The starting design is a nanobody that sets all three of its CDR loops against an HTH LytTR-type domain-containing protein from Cohnella. Every structure here, like every gain, loss or tie, is a computed estimate rather than a measurement.

Target sequence: MNVALQEKNVYEDFEPRQDTLFFKVGAHGLISFHGRNYNIKKRLSADERNNLITDSATFFRVSSDCYVNVKNISVIGDHDIFFGDTSKRLSCSQRKQQMIRQMLDK

Starting nanobody: EVQLVESGGGLVQPGRSLTLSCAASGFTVRHSYMGWYRQAPGKQRELVAAIFYKFINYADSVKGRFTISRDNAKNSIYLQMNSLRPEDTALYYCARAQEEGGRLVFVWGQGTQVTVSS

Predicted structure:
Amino acid sequence: MNVALQEKNVYEDFEPRQDTLFFKVGAHGLISFHGRNYNIKKRLSADERNNLITDSATFFRVSSDCYVNVKNISVIGDHDIFFGDTSKRLSCSQRKQQMIRQMLDK
Amino acid sequence: EVQLVESGGGLVQPGRSLTLSCAASGFTVRHSYMGWYRQAPGKQRELVAAIFYKFINYADSVKGRFTISRDNAKNSIYLQMNSLRPEDTALYYCARAQEEGGRLVFVWGQGTQVTVSS
């Protein structure tokens, strides 16, 4: 996905299954989405949040509050997950990394 | 030693097609994040297409015109470029993302020139 230097109306054009690298679940339905060129917080209803976090073909839970979009992973390293040419990365246990690798090999 | 060798570039007229190839050695493309990047004169290098396991990502400017593919038996990736435009003129690089010393690094090929001109 090429989200260039242009400003984007994230609330209207945002597609989490395509655009997000990872998201974090906060209090009261507040979700922090981390994309290649943006970070955005959005309040989702319980139904919307549950629809998102139960999509196990797309999102893998790496910690208590953090879900990674496996479709946007570039490298699964020794301690971190990397996302192409972005500076963004996630710490991830070796057990969780192994589970992600097994998921990707299916 | 990880090496990437691009081929298939050339001079073509607008609307025509080209196929780029990237032969890899020193690692297996099957489990690697591989991509095509391009750099036009005076511009920053940009992602064109990437493949990682079954997942493929395209720059918006090439969606519907370019196709990345992988041949695991030949340890190679390809970029089929259809409906070429003058704006596609650039040096095209094959790249592999890998971790070294706790950091993400890219290994690059030497590049293959694509020139689209009437």
């Amino acid at each position: 996905m090429n989200v260039a230097l242009q400003e984007k109306n994230v609330y209207e054009d945002f597609e989490p299954r395509q655009d997000t690298l990872f998201f974090k679940v906060g209090a009261h339905g507040l979700i922090s989405f981390h994309g290649r060129n943006y970070n955005i917080k959005k309040r989702l209803s319980a139904d919307e949040r549950n629809n998102l976090i139960t999509d196990s073909a797309t999102f893998f839970r790496v910690s208590s509050d953090c879900y990674v979009n496996v479709k946007n992973i570039s490298v699964i390293g020794d301690h971190d997950i990397f996302f192409g040419d972005t500076s963004k990365r996630l710490s991830c246990s070796q057990r969780k990394q192994q589970m992600i690798r097994q998921m990707l090999d299916k | 030693e990880v090496q990437l060798v691009e081929s298939g570039g050339g001079l073509v007229q607008p609307g025509r097609s080209l196929t780029l190839s990237c032969a890899a050695s020193g690692f297996t493309v099957r489990h690697s994040y591989m991509g095509w990047y391009r750099q036009a004169p005076g511009k920053q290098r940009e992602l064109v297409a990437a493949i990682f396991y079954k997942f493929i990502n395209y720059a918006d400017s090439v969606k519907g015109r370019f196709t990345i593919s992988r041949d695991n038996a030949k340890n190679s990736i390809y970029l089929q470029m259809n409906s070429l435009r003058p704006e596609d003129t650039a040096l095209y690089y094959c790249a592999r993302a890998q971790e070294e010393g706790g950091r993400l690094v890219f290994v690059w090929g030497q590049g293959t020139q694509v020139t689209v001109s009437s």

Numbering runs sequentially along each chain and follows no antibody scheme. In the binder's CDR2, F52 rests on target I73, S74 and L104, Y53 on target L104 and D105, and F55 on target K71. Y33 of CDR1 meets target S74. From CDR3, E99 and the binder's own L104 cover target V75, G77 and F82, while the G102 backbone hydrogen-bonds to target R89. All changes are made in the binder, and each variant is built on and compared with the best design so far, the incumbent.

The first variant changes H to R at position 31 in CDR1, where histidine only grazes target D105. Predicted affinity is about the same, so the incumbent stays. Arginine forms a salt bridge with D105, and the pose shifts: binder F52 gains target V75 and I76 but leaves target L104. The gains and losses may cancel.

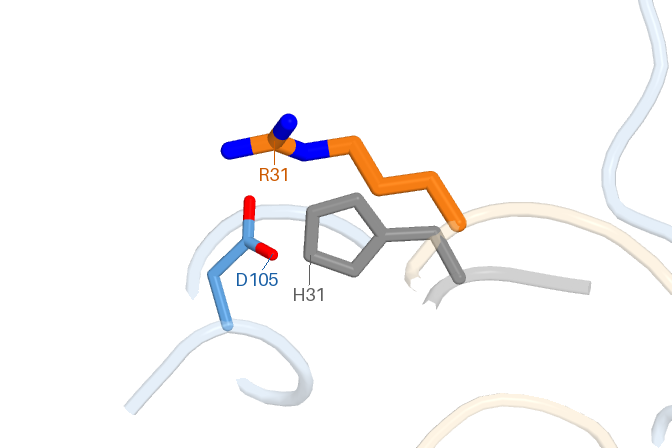
H to R at position 31 beside target D105, with the old side chain gray, the new one orange and the target blue. Dashes in these pictures mark polar contacts in a single prediction; some don't hold up in repeat predictions, and the text doesn't count them.

Next come F to Q at position 52, F to D at position 55 and E to N at position 99. The two rings cover target K71, I73, S74 and L104, and the glutamate hydrogen-bonds to the backbone of target D78. This variant underperforms badly in silico. No reliable pose emerges, perhaps because too much nonpolar surface is removed, though the three effects cannot be separated.

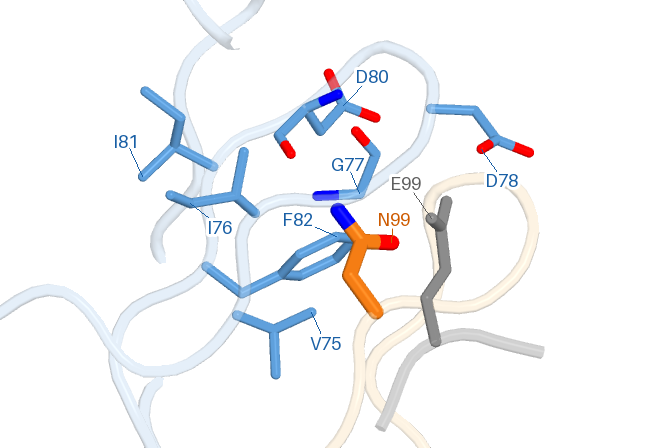
E to N at position 99, laid onto the earlier pose near target G77, D78 and F82.

Taken alone, F to D at position 55 replaces the ring lying against target K71. Predicted affinity is lower, and the binder cannot be placed with confidence. An acid beside a lysine looks attractive on paper, but lysine also has a long hydrocarbon stem, which a ring probably covers better.

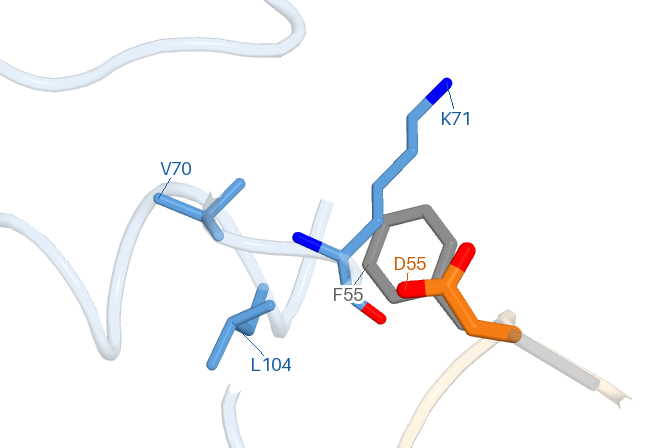
F to D at position 55, with target V70, K71 and L104.

Another variant combines F to H at position 52, Y to F at position 53, A to V at position 59 and E to R at position 99. The old aromatics share target L104, the glutamate lies on target G77 and F82, and the alanine has no lasting contact. By the model, the result is much less likely to bind. Without a dependable pose, contacts cannot identify the cause.

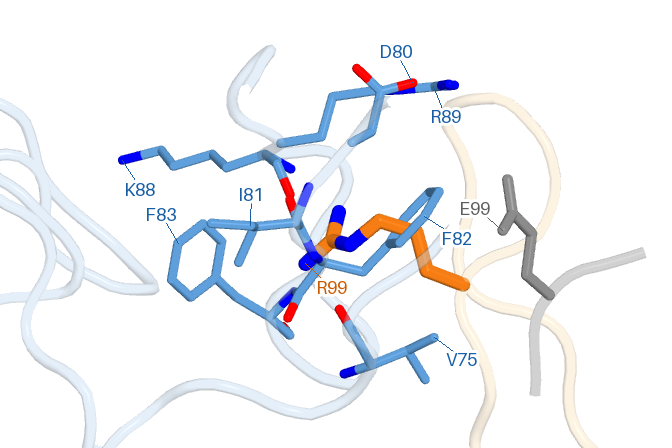
E to R at position 99, superimposed on the earlier pose near target D80, F82 and R89.

Now consider H to R at position 31, N to R at position 57 and E to Y at position 99. The histidine brushes target D105, the asparagine has no regular partner, and the glutamate sits near the like charge of target D78. The variant outperforms the incumbent in silico, and all three changes carry forward. R31 pairs with target D105, R57 hydrogen-bonds to target N72, and Y99 spreads over target V75, G77, D78 and F82. Framework Y37 also gains a hydrogen bond to target D85. Trading charge repulsion for aromatic packing plausibly helps, but that change is not tested alone.

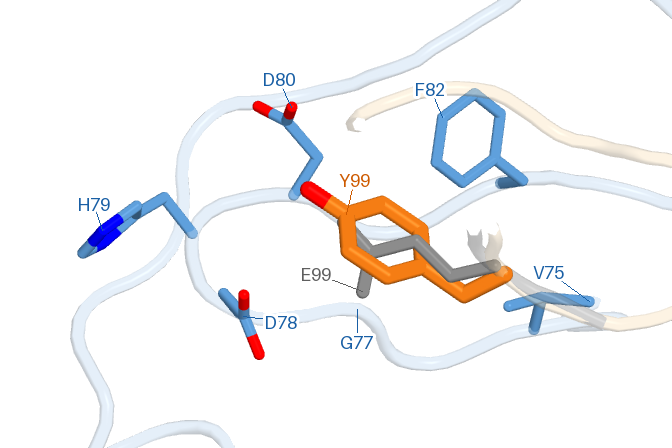
E to Y at position 99, with target V75, G77, D78 and F82.

On this new incumbent, F to I at position 55 alters a ring that touches target K71 and L104. The variant is predicted to bind far more weakly and has no trustworthy pose. Since isoleucine is also hydrophobic, the site seems to need the reach or flat shape of phenylalanine.

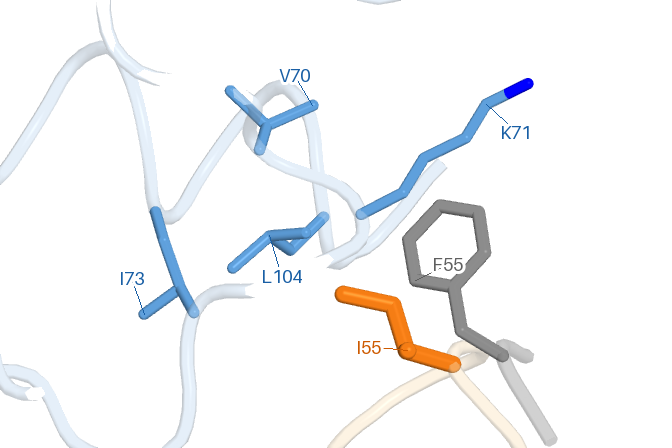
F to I at position 55, among target V70, K71, I73 and L104.

The following variant makes Y to G at position 53, F to L at position 55 and Y to K at position 99. The first two rings share target L104, and the third covers the patch around target F82. It is far inferior by the score. No binding mode is well defined, which may reflect the removal of aromatic packing from two loops at once.

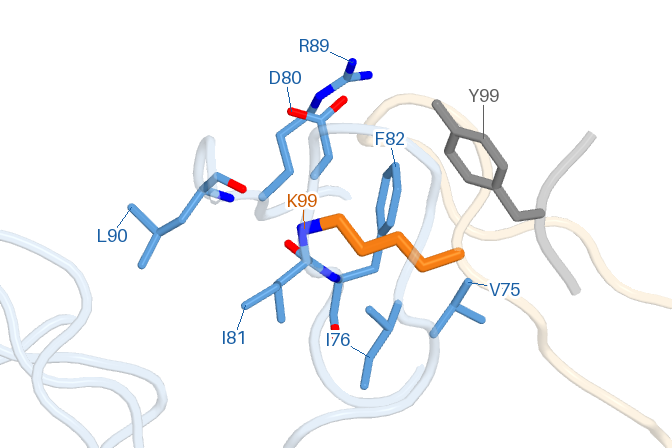
Y to K at position 99, placed on the earlier pose near target V75, D80 and F82.

Y to K at position 33, K to V at position 54, F to Y at position 55 and Y to F at position 99 arrive together. In that order, the old residues contact target S74 and G84, the K106 backbone, K71 and L104, and the F82 patch. Predicted affinity is much lower, with no credible pose. The two aromatic swaps look mild, but this combination cannot show whether they are tolerated.

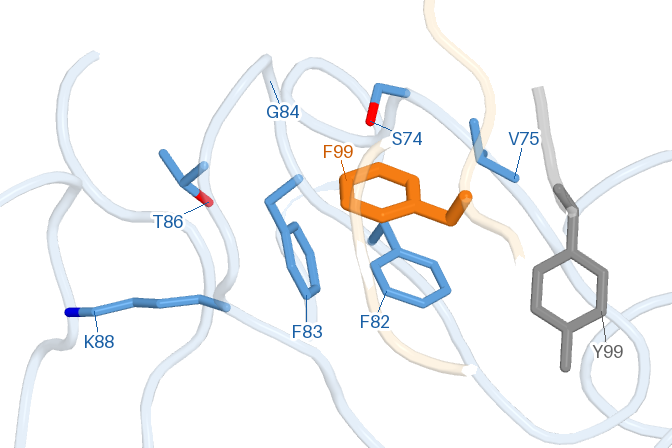
Y to F at position 99, overlaid on the earlier pose near target V75, F82 and G84.

The next set is R to H at position 31, Y to P at position 53, Q to I at position 98 and G to Y at position 102. Beforehand, R31 and Y53 engage target D105, Q98 skims target V75, and the G102 backbone bonds to target R89. The variant underperforms in silico. It docks differently, with H31 and I98 at target N37 and Y102 on target E7. Adding a proline and removing a glycine both restrict the backbone, which may disfavor the original fit.

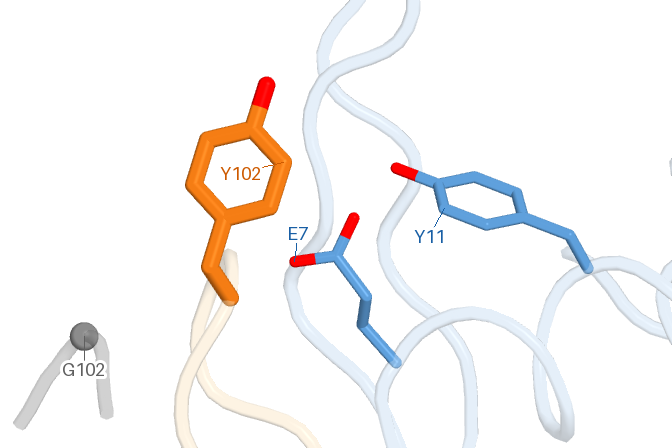
G to Y at position 102, with the old binder laid onto the new pose beside target E7 and Y11.

Take next Y to R at position 53, F to L at position 55, A to V at position 97 and F to Y at position 106. The CDR2 rings lean on target L104, the alanine lightly meets target V75, and binder F106 lies against target D85. The model makes binding much less likely and settles on no pose. Losing the CDR2 rings is a reasonable but unproven explanation.

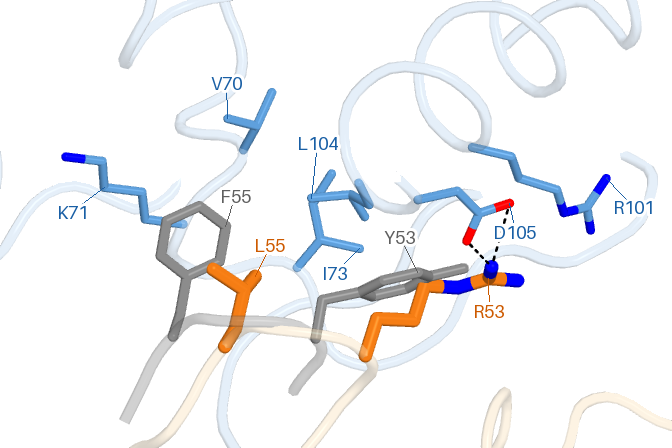
Y to R at position 53 and F to L at position 55, near target K71, L104 and D105.

A single change, F to N at position 52, replaces the ring on target I73, S74 and L104. Predicted affinity is higher, and this variant becomes the incumbent. Asparagine hydrogen-bonds to the backbone of target I73. Target D85 gains a hydrogen bond from binder Y33 and a salt bridge from binder R57, while losing contact with binder F106. These polar contacts apparently more than repay the lost packing.

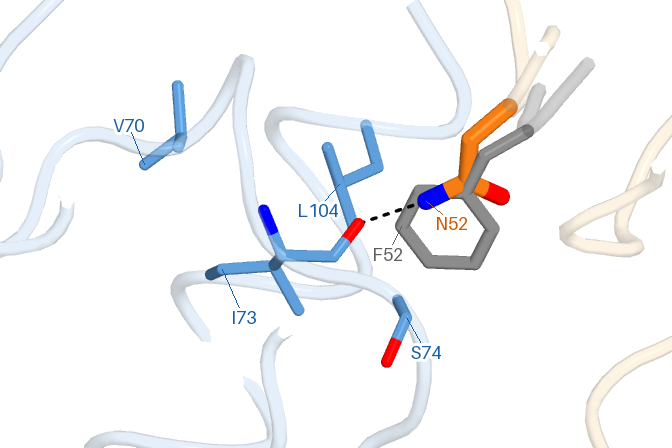
F to N at position 52, with target V70, I73, S74 and L104.

Then come S to N at position 32, N to W at position 52 and R to N at position 57. The serine has no stable contact, N52 holds the target I73 backbone, and R57 lies against target R36 while pairing with target D85. By the score, the variant is greatly inferior. Its placement is uncertain, and giving up both the backbone bond and the salt bridge may contribute.

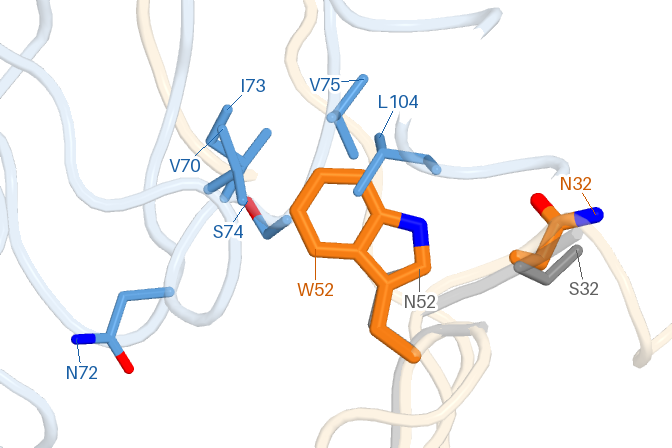
N to W at position 52 and S to N at position 32, set on the earlier pose near target I73, S74 and L104.

Another combination is S to V at position 32, N to F at position 52, I to T at position 56 and L to E at position 104. Binder S32 and I56 lack steady partners, N52 bonds to target I73, and binder L104 rests on target V75 and F82. This variant is predicted to bind more tightly, and all four changes are kept. E104 retains the leucine's packing and adds hydrogen bonds to target S74 and the G84 backbone. F52 returns to target I73 and L104, while V32 and T56 make no consistent contact. A side chain with a packing stem and a polar tip at position 104 is a plausible source of the gain, although its share is not isolated.

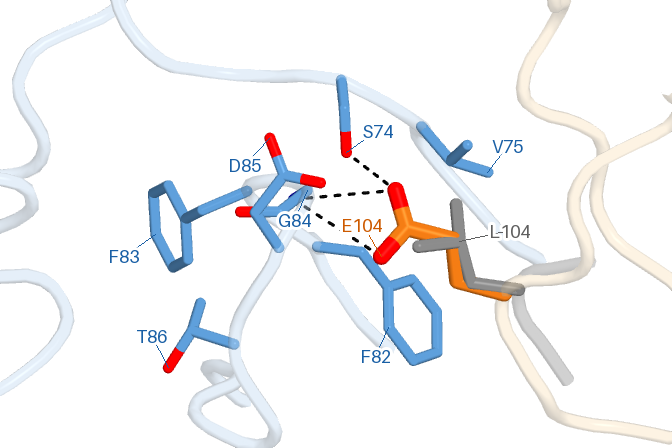
L to E at binder position 104, with target S74, V75, F82 and G84.

E to Q at position 104 removes the charge from the side chain that bonds to target S74 and G84. Predicted affinity is essentially unchanged, and the incumbent keeps its glutamate. Glutamine makes the same hydrogen bonds and packing contacts, suggesting that length and polarity matter more here than charge.

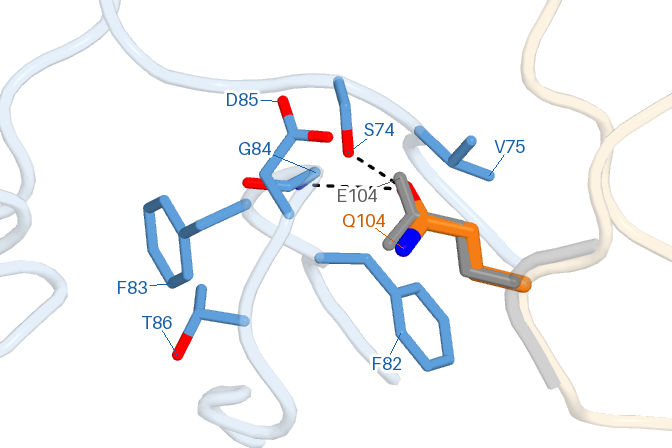
E to Q at binder position 104, beside target S74, V75, F82 and G84.

The next variant carries R to L at position 30, R to D at position 57 and Y to R at position 99. The old arginines form salt bridges with target D105 and D85, respectively, and the tyrosine covers the target F82 patch. It underperforms heavily in silico and yields no reliable pose. Lost charge pairing, an acid placed near target D85 and the missing ring could each play a part.

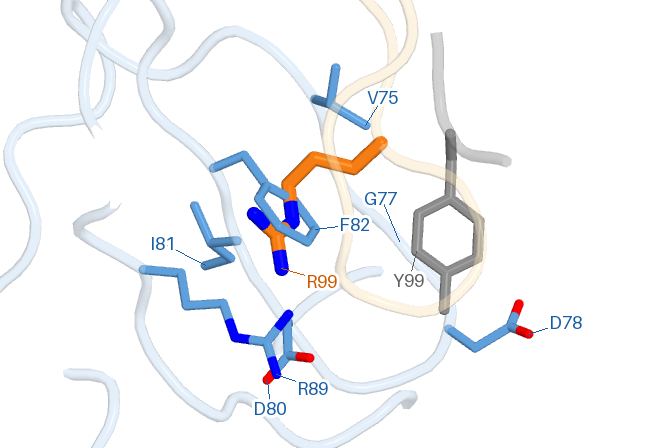
Y to R at position 99, laid onto the earlier pose near target V75, D78 and F82.

R to H at position 31 and Y to E at position 33 are now joined by F to I at both positions 52 and 55. The CDR1 residues contact target D105 and S74, and the phenylalanines share target L104. Much weaker binding is predicted, with no clear docking arrangement. Isoleucine at position 55 is very costly alone on an earlier incumbent and may be enough to explain this.

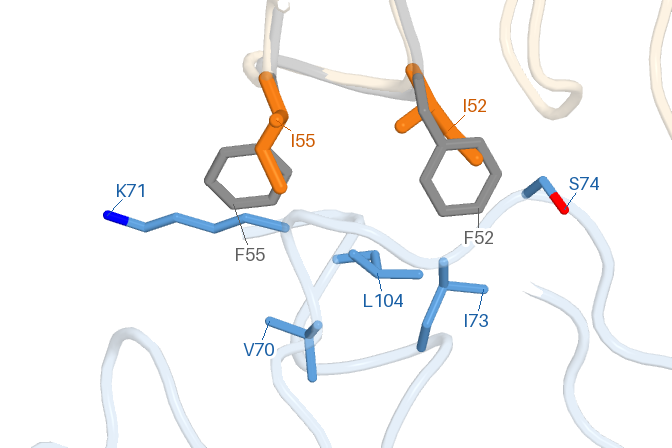
F to I at positions 52 and 55, superimposed on the earlier pose near target K71, I73 and L104.

Y to H at position 33, by itself, changes the ring resting on target S74. The variant is far less likely to bind, by the model, and its pose is unresolved. Tyrosine's modest contacts do not fully explain so large an effect, though its bigger ring may help support the neighboring loops.

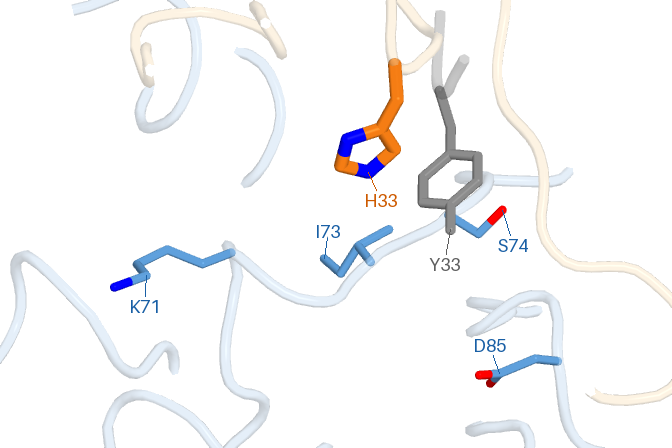
Y to H at position 33, with target K71, I73, S74 and D85.

Consider F to W at position 52, T to I at position 56, R to N at position 57 and Y to S at position 99. F52 touches target I73 and L104, T56 has no regular contact, R57 pairs with target D85, and Y99 covers the target F82 patch. Predicted affinity is far lower. Tryptophan does fit, adding hydrogen bonds to the backbone of target V70 and I73, but N57 loses hold of the target and S99 scarcely reaches it. Those losses probably outweigh anything the larger ring adds.

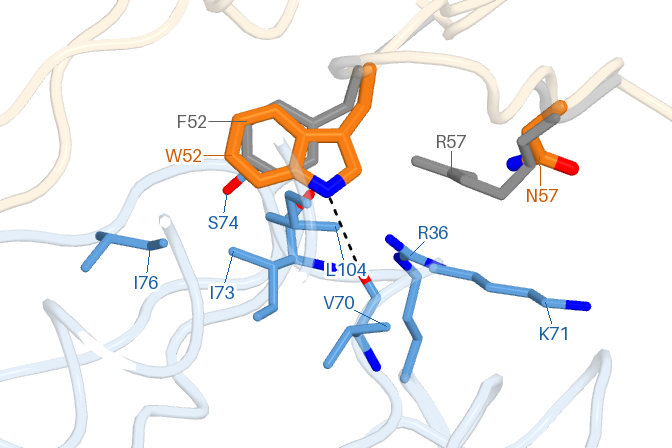
F to W at position 52 and R to N at position 57, with target R36, V70, I73 and L104.

R to H at position 31, Y to E at position 99 and E to L at position 104 restore starting residues. The outgoing side chains engage target D105, the F82 patch, and S74 and G84, respectively. The variant is inferior by the score. H31 hydrogen-bonds to target D105 without a salt bridge, and binder L104 packs without hydrogen bonding. E99 bonds to the target backbone from D78 to D80 but lies near the negative charge of D80. Both repulsion and the lost polar contacts may contribute.

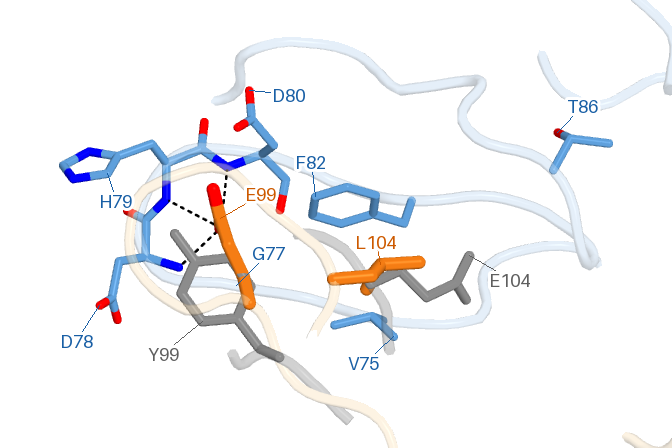
Y to E at position 99 and E to L at position 104, near target V75, D78, D80 and F82.

The best design overall is therefore the variant that introduces V32, T56 and E104 and restores F52, while inheriting R31, R57 and Y99. It greatly outperforms the starting design in silico, and its interface is predicted with moderate confidence.

Final nanobody: EVQLVESGGGLVQPGRSLTLSCAASGFTVRRVYMGWYRQAPGKQRELVAAIFYKFTRYADSVKGRFTISRDNAKNSIYLQMNSLRPEDTALYYCARAQYEGGREVFVWGQGTQVTVSS

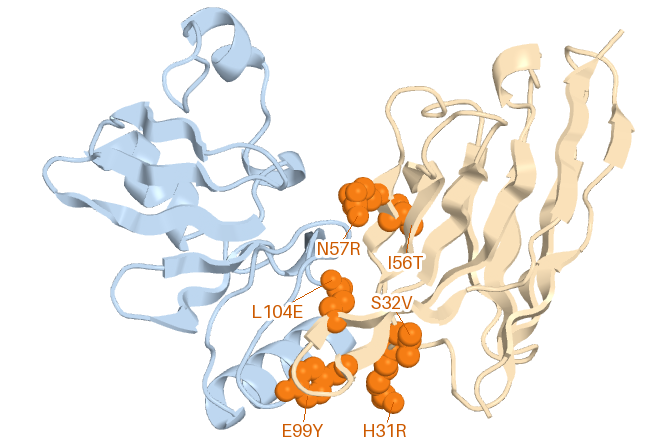
The whole final complex, with the target pale blue, the binder pale orange and the side chains that differ from the start as orange spheres.

Against this target, the predictions favor aromatic packing bordered by polar contacts. Single changes give the clearest support to binder F55, on target K71 and L104, and to binder Y33, on target S74. Tyrosine also appears favored at position 53, against target L104 and D105, and at position 99, over target V75 and F82, although that evidence comes only from combined changes. Position 52 is more flexible: phenylalanine serves in the best design, yet asparagine, bonding to the target backbone, is superior by the score in the one direct comparison.

Around these rings, the predictions favor glutamate or glutamine at binder position 104, reaching target S74 and G84, and arginine at position 57, near target D85. Arginines at positions 30 and 31 complement target D105, though introducing R31 alone is neutral. The changes to avoid, by the model, are aspartate or isoleucine at position 55, histidine at position 33 and, less certainly, charged or small residues at position 99 or the removal of several interface rings at once.